The target is an SMI1/KNR4 family protein from Pseudomonas.

Target sequence: MSINHRKGVTDIEISALEKDLKISLPSDYKDFLKTTNGLNVTDPDYFDIPFKKIDCGYIAFDSLFPTNDRSEVYDIESFNHEFIDELDFIESDKIAIGEDGGGNPYVLLIKKDIAGVYYWDRTHLHAENSTEADIKEVGESGDLYQIATSFNEFLTILAPYINKTKNS

Starting binder: SLERNISNLYHPLMLATGGNAKIEMEEIFDDGELYLIVDVEYEKKDKETGEMVLIRKRILFNATKRVVLASIKISKEVIPV

This is the structural model for those sequences.
């Protein structure tokens, strides 16, 4: 397993991202992007995180999206332009920041009373009765399960997996 | 690669369903993109009733972009003892 890191972005690039998304990003997430503009796991393209809120007790992690990187898969802007509006019922500024390799995103919510990183189960496979969901779906949007109360706390959860491999 | 995206989908599906899911995929090419209709069948114990249930779901996946487009609950049936 290897972790690919991208060169960090400038304050100007961060401001352009905030303008494109029409939100003000938390400072810890901006600091991450200025240090490493996203990251992804390779060979295999995932690692598994213990997570008690899910029926089988694990969720996968693949990547954190880069800003302004028009690769063939997606970047922050392209994923959020296509999909974040499905969560419009949530009264918070919001941004999808990464995904699990199977099309389920990680979402950062910014409003203080619900702030943090959430796993967005778009497959409806991770729990059958949603009793552990922190934010229940509307329609068939998919439940959200809080994994961290801030972006830096999320990075702390990822650190044992990321720091075990050499950067490439 | 497209083959890599399809292969990597299996892991999150098996992880979510407890490692015993039956997965069937149908491929549809449309306008340069590969879509998958993914039928998933798996068993779980219902936490509220204690009964074993057989669950079937259908997921529409864009394999080129690696994103879930829709998920449909097909059935949830109690397995007779």
């Amino acid at each position: 397993m290897s972790i690919n890191h991208r060169k960090g972005v400038t304050d100007i690039e961060i401001s352009a991202l905030e303008k494109d998304l029409k939100i003000s990003l938390p400072s810890d997430y901006k600091d991450f992007l200025k240090t490493t503009n996203g990251l992804n796991v390779t060979d295999p393209d995932y690692f598994d995180i213990p997570f008690k809120k899910i029926d089988c007790g694990y969720i996968a992690f693949d990547s954190l999206f880069p800003t302004n990187d028009r690769s063939e898969v997606y970047d922050i802007e392209s994923f959020n332009h296509e999909f974040i509006d499905e969560l419009d019922f949530i009264e918070s500024d919001k941004i999808a920041i990464g995904e699990d390799g199977g099309g389920n995103p990680y979402v950062l919510l910014i409003k203080k009373d619900i702030a943090g990183v959430y796993y967005w189960d778009r497959t409806h496979l991770h729990a059958e009765n949603s009793t552990e969901a922190d934010i229940k779906e509307v329609g068939e949007s998919g439940d959200l399960y809080q994994i961290a109360t801030s972006f830096n706390e999320f990075l702390t959860i990822l650190a044992p997996y990321i720091n075990k491999t050499k950067n490439s | 690669s497209l083959e890599r995206n399809i292969s990597n989908l299996y892991h999150p599906l098996m992880l979510a369903t407890g490692g015993n899911a039956k997965i069937e995929m149908e491929e549809i090419f449309d306008d340069g993109e590969l879509y998958l209709i993914v039928d998933v069948e798996y068993e779980k114990k219902d936490k509220e009733t204690g009964e074993m249930v057989l669950i079937r779901k259908r997921i529409l996946f864009n394999a080129t972009k690696r994103v879930v487009l829709a998920s449909i609950k097909i059935s949830k049936e109690v397995i007779p003892v």

All structures and outcomes here are computed predictions, not laboratory measurements.

Q: Binder Leu9, in the helix, rests against target Gly102. What does L9N do?

A: It is predicted to weaken binding greatly. Asn9 only grazes target Gly101 and Gly102, and a polar amide probably covers this backbone less well. The starting binder remains the reference, the design to beat.

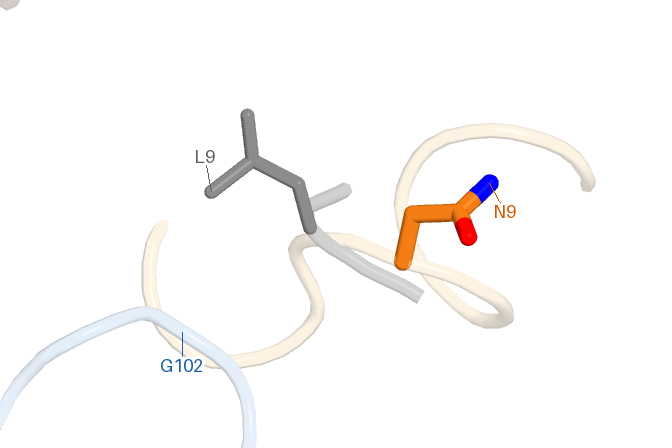
L9N beside target Gly102, with the old side chain gray, the new one orange and the target blue. Dashes in these pictures mark polar contacts in a single prediction; some don't hold up in repeat predictions, and the text doesn't count them.

Q: What about L13Q+I55T+R66I? Binder Leu13 grazes target Leu125, Ile55 meets target Glu128, and Arg66 forms salt bridges with target Asp62 and Glu99.

A: The design ranks far worse and cannot be placed reliably on the target. Losing both salt bridges is a plausible cause, though no replacement is tested alone.

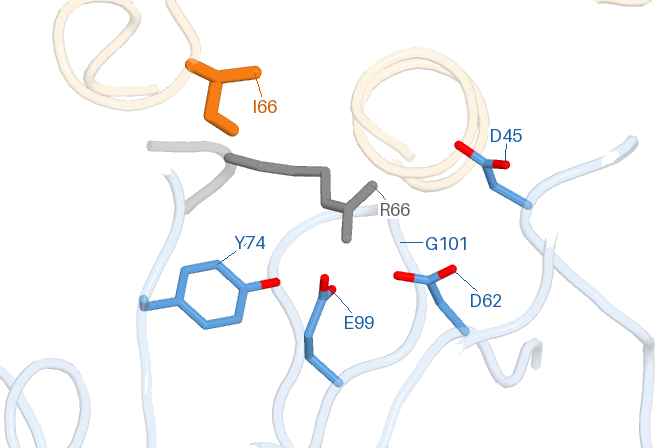
R66I overlaid on the reference pose, near target Asp62, Glu99 and Gly101.

Q: Binder Leu9 touches target Gly102, Glu48 skims target Asn129 and Thr131, and Val67 contacts target Phe79 and Phe83. How does L9F+E48K+V67I fare?

A: It ranks better and becomes the reference. Phe9 stays on Gly102, Lys48 brushes Asn129, and Ile67 keeps both phenylalanines while adding target Arg122. Fuller hydrophobic packing may help, but the credit cannot be divided.

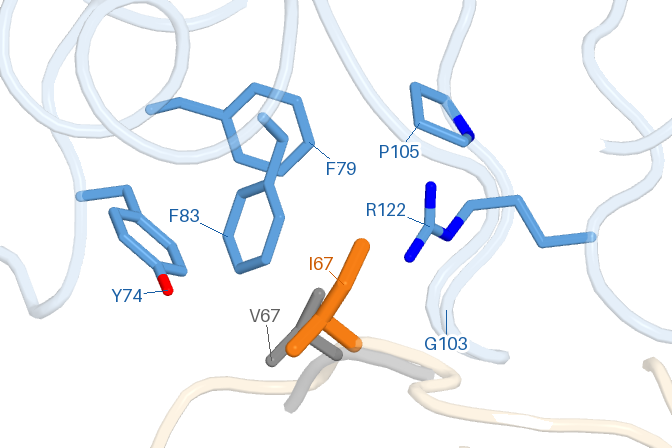
V67I among target Phe79, Phe83 and Arg122.

Q: Binder Lys45, in the second strand, has no lasting target contact. Does reversing its charge with K45E matter?

A: The ranking hardly moves, and the reference stays. Glu45 also finds no steady partner, which probably explains the indifference.

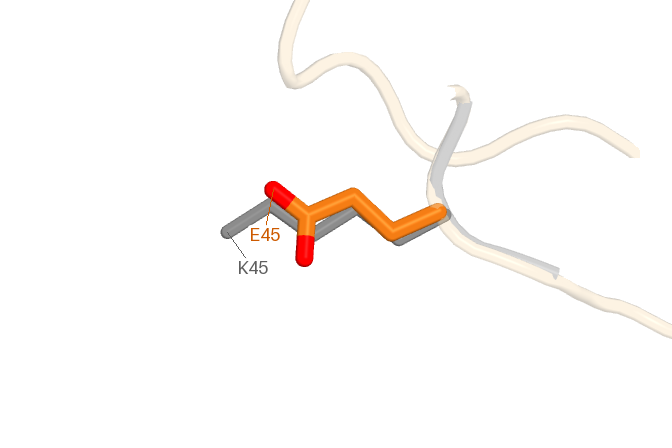
K45E, with no target residue near enough to show.

Q: In the third strand, binder Lys57 hydrogen-bonds to the backbone of target His124 and touches target Leu125. What comes of K57R?

A: The modelled interaction gets stronger, making this the reference. Arg57 lies against His124 without the hydrogen bond, while binder Arg4 regains a salt bridge to target Asp43. Arginine's flat guanidinium group may offer the histidine a better packing surface.

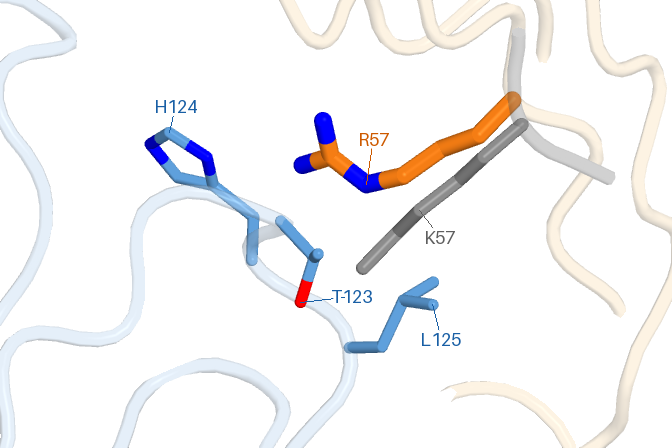
K57R beside target Thr123, His124 and Leu125.

Q: What if R57Y puts an aromatic ring where binder Arg57 meets target His124?

A: The result is a poorer predicted binder, so Arg57 stays. Tyr57 touches target Leu125 as well as His124, but binder Asp46 and Lys47 lose contacts around target Glu128. A positive charge may suit this acidic neighborhood better.

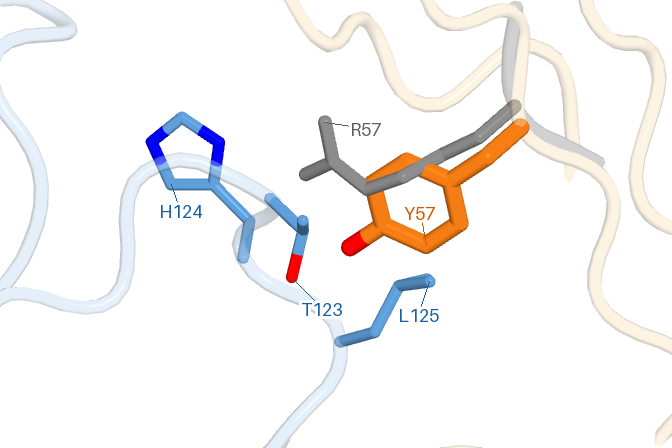
R57Y with target Thr123, His124 and Leu125.

Q: Binder Pro12 sits within the helix, against target Ala60 and Gly102. What does P12V change?

A: It is predicted to strengthen binding and is carried forward. Val12 contacts target Asp100 and Gly102. Valine restores the backbone NH that proline lacks, so it may steady the helix while keeping this spot nonpolar.

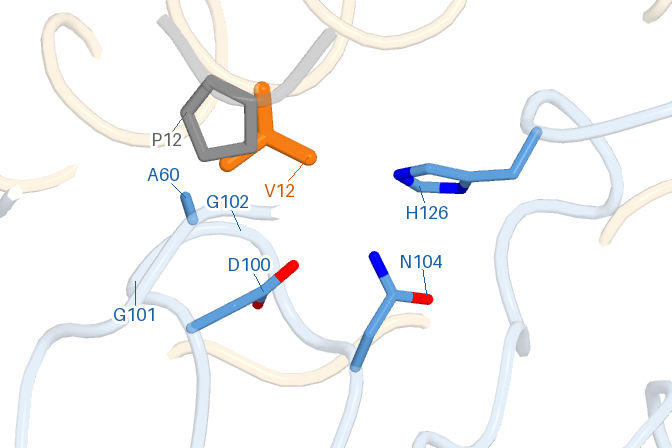
P12V near target Ala60, Asp100 and Gly102.

Q: Binder Tyr42 leans on target Leu125. What happens when Y42F removes its hydroxyl?

A: Predicted binding is essentially unchanged, and the reference keeps tyrosine. Phe42 makes the same contact, suggesting that the ring does the work.

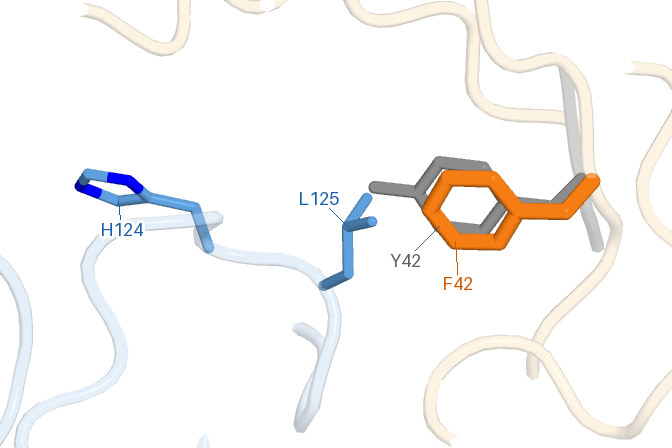
Y42F next to target His124 and Leu125.

Q: In the fourth strand, binder Val68 nestles against target Gly103, Arg122 and Thr123, with a backbone hydrogen bond to Arg122. How does V68Y compare?

A: It is expected to be a much weaker binder and is dropped. Tyr68 keeps that bond and adds one to the backbone of target Gly102, but stops packing against Arg122, as does binder Ile67. The ring is probably too bulky for the strand to sit closely.

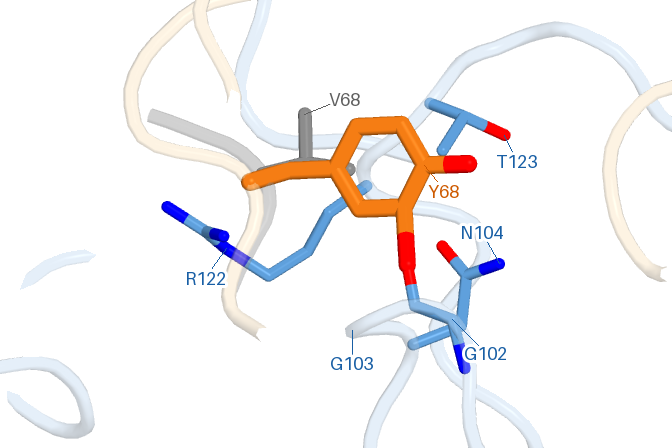
V68Y among target Gly102, Gly103, Arg122 and Thr123.

Q: What does R57Y+I67K+K73E do? Binder Arg57 contacts target His124, Ile67 contacts target Phe79, Phe83 and Arg122, and Lys73 pairs with target Glu128.

A: The modelled interaction gets weaker, so the reference holds. Tyr57 touches His124 and target Leu125, Lys67 trades Phe79 and Arg122 for a salt bridge to target Glu82, and Glu73 has no steady partner. R57Y already ranks worse alone, so the cost of the other two is unclear.

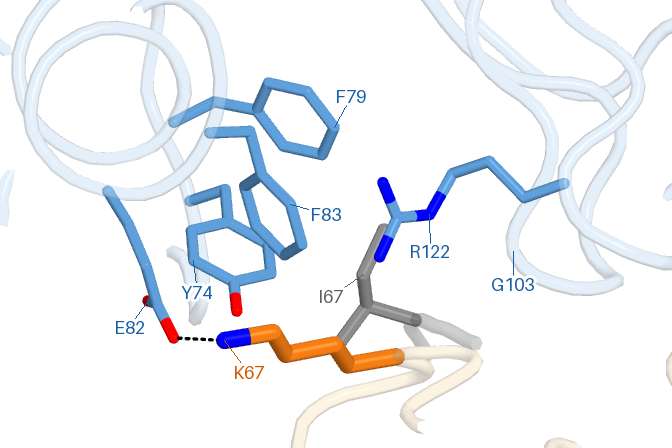
I67K near target Phe79, Glu82 and Phe83.

Q: Binder Asn8 touches target Asp45 and Tyr46, and Ala16 touches target Leu125 and His126. Binder Lys44 pairs with target Asp55 and hydrogen-bonds to the Leu125 backbone. What follows from N8Q+A16P+K44H?

A: This design ranks far worse, with no dependable binding arrangement, and is set aside. Proline may distort the helix, and the shorter, mostly neutral histidine is unlikely to keep lysine's salt bridge. Neither explanation is isolated here.

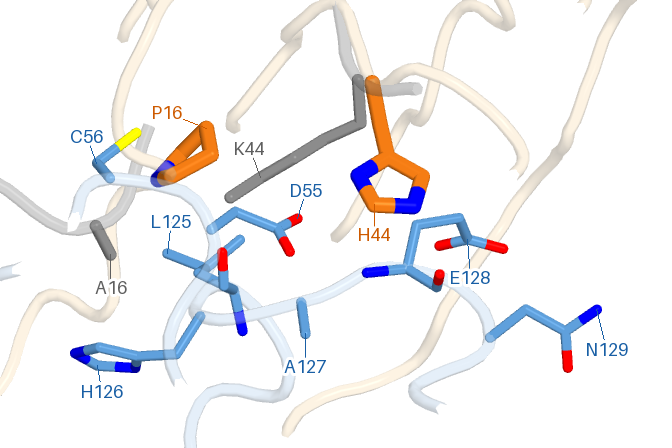
K44H and A16P overlaid on the reference pose, near target Asp55, Leu125 and His126.

Q: Binder Val68 lies against target Gly103, Arg122 and Thr123. What does one more carbon, from V68I, bring?

A: The design ranks about level, and valine stays. Ile68 keeps all three contacts and the backbone hydrogen bond, so a similar branched shape seems to fit.

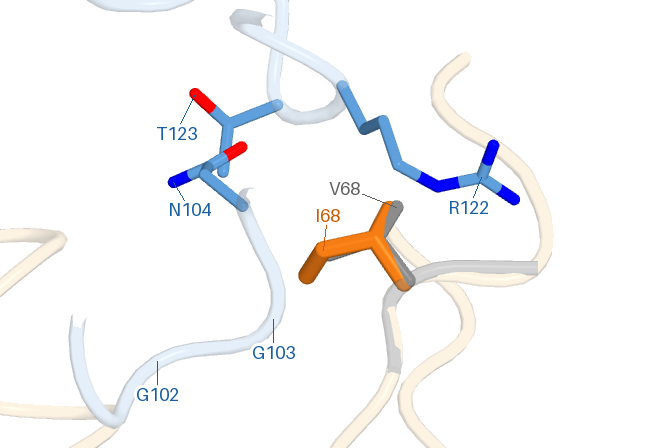
V68I beside target Gly103, Arg122 and Thr123.

Q: How about T64F+R66Q+S71Q? Binder Thr64 skims target Val73, and Arg66 pairs with target Asp62 and Glu99. Binder Ser71 touches target Thr123 and His124, hydrogen-bonding to the Thr123 backbone.

A: It is a far poorer predicted binder and is not kept. Phe64 finds no steady contact, Gln66 loses both salt bridges, and Gln71 leaves Thr123 to hydrogen-bond with His124. Both designs lacking Arg66 fall sharply, hinting that its charge matters, though each carries other replacements.

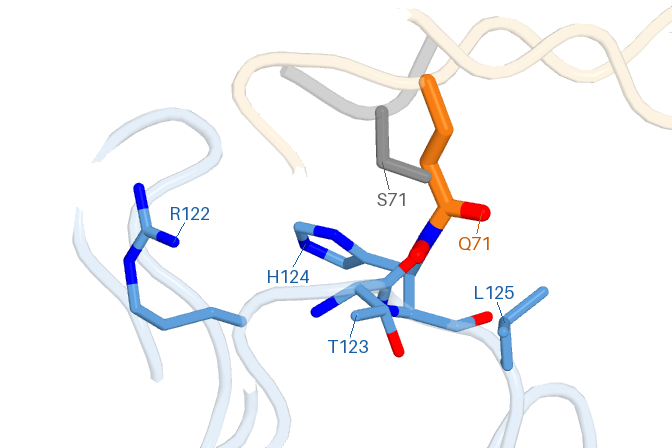
S71Q alongside target Thr123 and His124.

Q: Binder Thr17, in the helix, rests on target Leu125. What is the effect of T17I?

A: The modelled interaction stays much the same, as does the reference. Ile17 only brushes target Cys56 and Leu125, so its extra hydrophobic surface apparently goes unused.

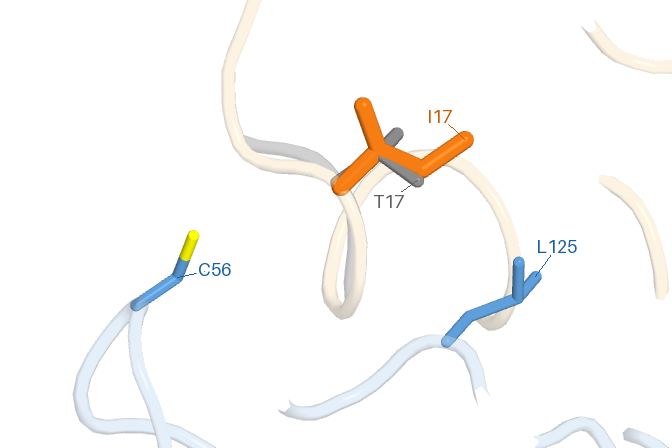
T17I near target Cys56 and Leu125.

Q: Binder Asp46 hydrogen-bonds to target Asn129, close to the like charge of target Glu128. Binder Arg57 meets target His124, and Val68 meets target Gly103, Arg122 and Thr123. Where does D46S+R57M+V68Q land?

A: It ranks far worse and is discarded. Ser46 hydrogen-bonds to Glu128, and Met57 touches His124 and target Leu125. Gln68 keeps its backbone bond but packs only against Thr123. Poorer packing there, or the lost charge at binder position 57, may outweigh any relief from repulsion.

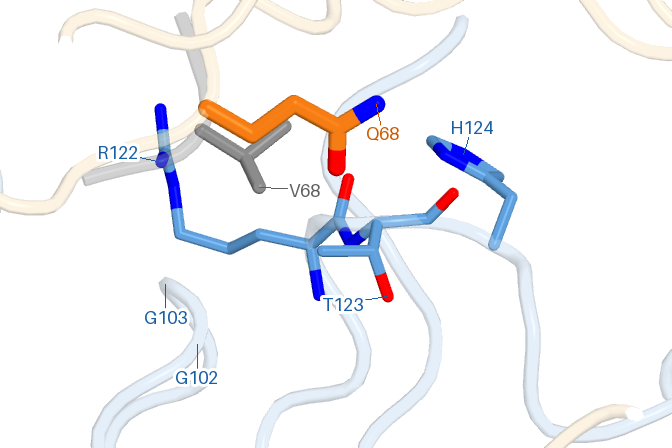
V68Q with target Gly103, Arg122 and Thr123.

Q: Binder Leu15 spans target Asp48, Tyr58, Ile59 and Ala60. How does L15F do?

A: Predicted binding is about the same, so leucine remains. Phe15 keeps only Asp48 and Tyr58, while binder Asn8 and His11 gain hydrogen bonds to the target that may compensate.

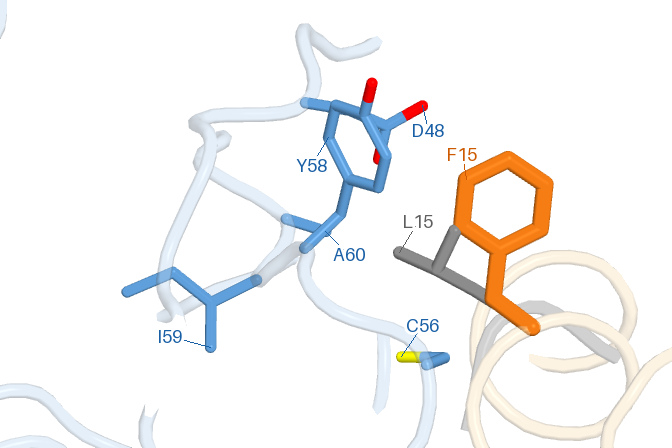
L15F among target Asp48, Tyr58, Ile59 and Ala60.

Q: Binder Lys73 forms a salt bridge with target Glu128. What happens with K73H?

A: It ranks alongside the reference, which stands. His73 has no lasting contact. The bridge may be dispensable because it is exposed to water, where such pairs often contribute little.

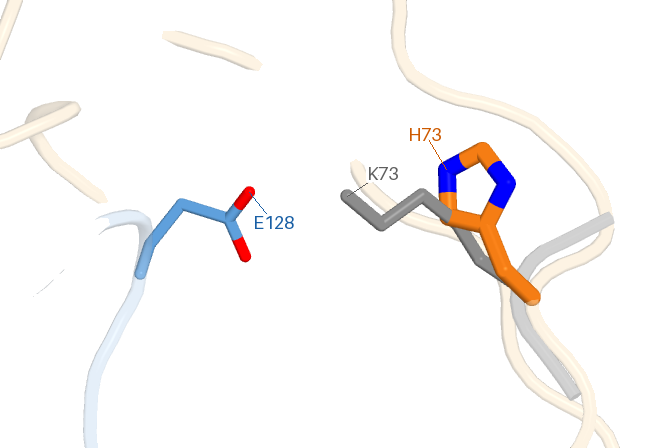
K73H beside target Glu128.

Q: Binder Val12 sits against target Asp100 and Gly102. Does V12I make a difference?

A: It is expected to bind about equally well and is not adopted. Ile12 touches the same two residues, so the added carbon seems to find little more to cover.

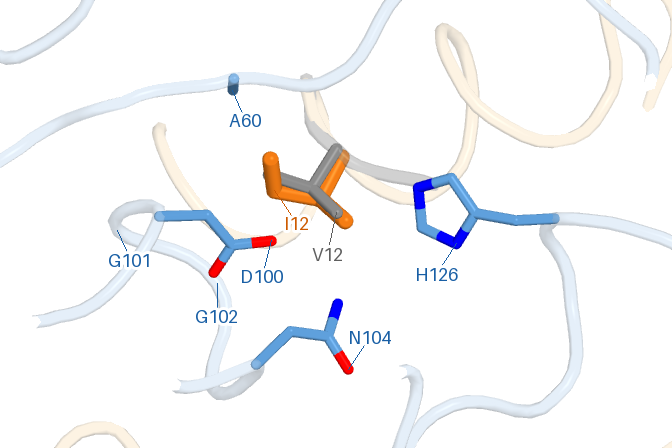
V12I near target Asp100 and Gly102.

The best design carries L9F+P12V+E48K+K57R+V67I. It ranks far better than the start, and its interface is predicted with confidence.

Final binder: SLERNISNFYHVLMLATGGNAKIEMEEIFDDGELYLIVDVEYEKKDKKTGEMVLIRRRILFNATKRIVLASIKISKEVIPV

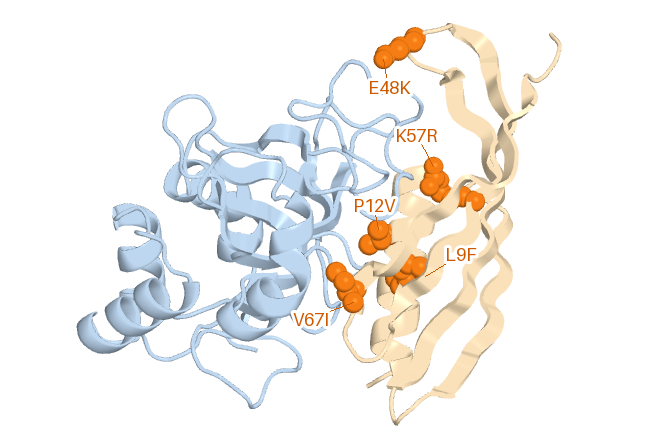
The final complex, with the target pale blue, the binder pale orange and side chains that differ from the start as orange spheres.

Along the binder's helix, the predictions favor nonpolar side chains over target Asp100 to Gly102: phenylalanine or leucine rather than asparagine at position 9, and valine or isoleucine rather than proline at 12. Binder position 15 accepts leucine or phenylalanine against target Tyr58.

On the binder's strands, they favor arginine at 57 against target His124, and valine or isoleucine at 68 against target Gly103, Arg122 and Thr123. Tyrosine is best avoided at both. With less certainty, since the evidence comes from combined replacements, they favor binder Arg66 facing target Asp62 and Glu99, binder Ile67 on target Phe79 and Phe83, and keeping binder Ala16, Lys44 and Ser71. Binder positions 17, 42, 45 and 73 tolerate the single replacements tried, with no predicted gain.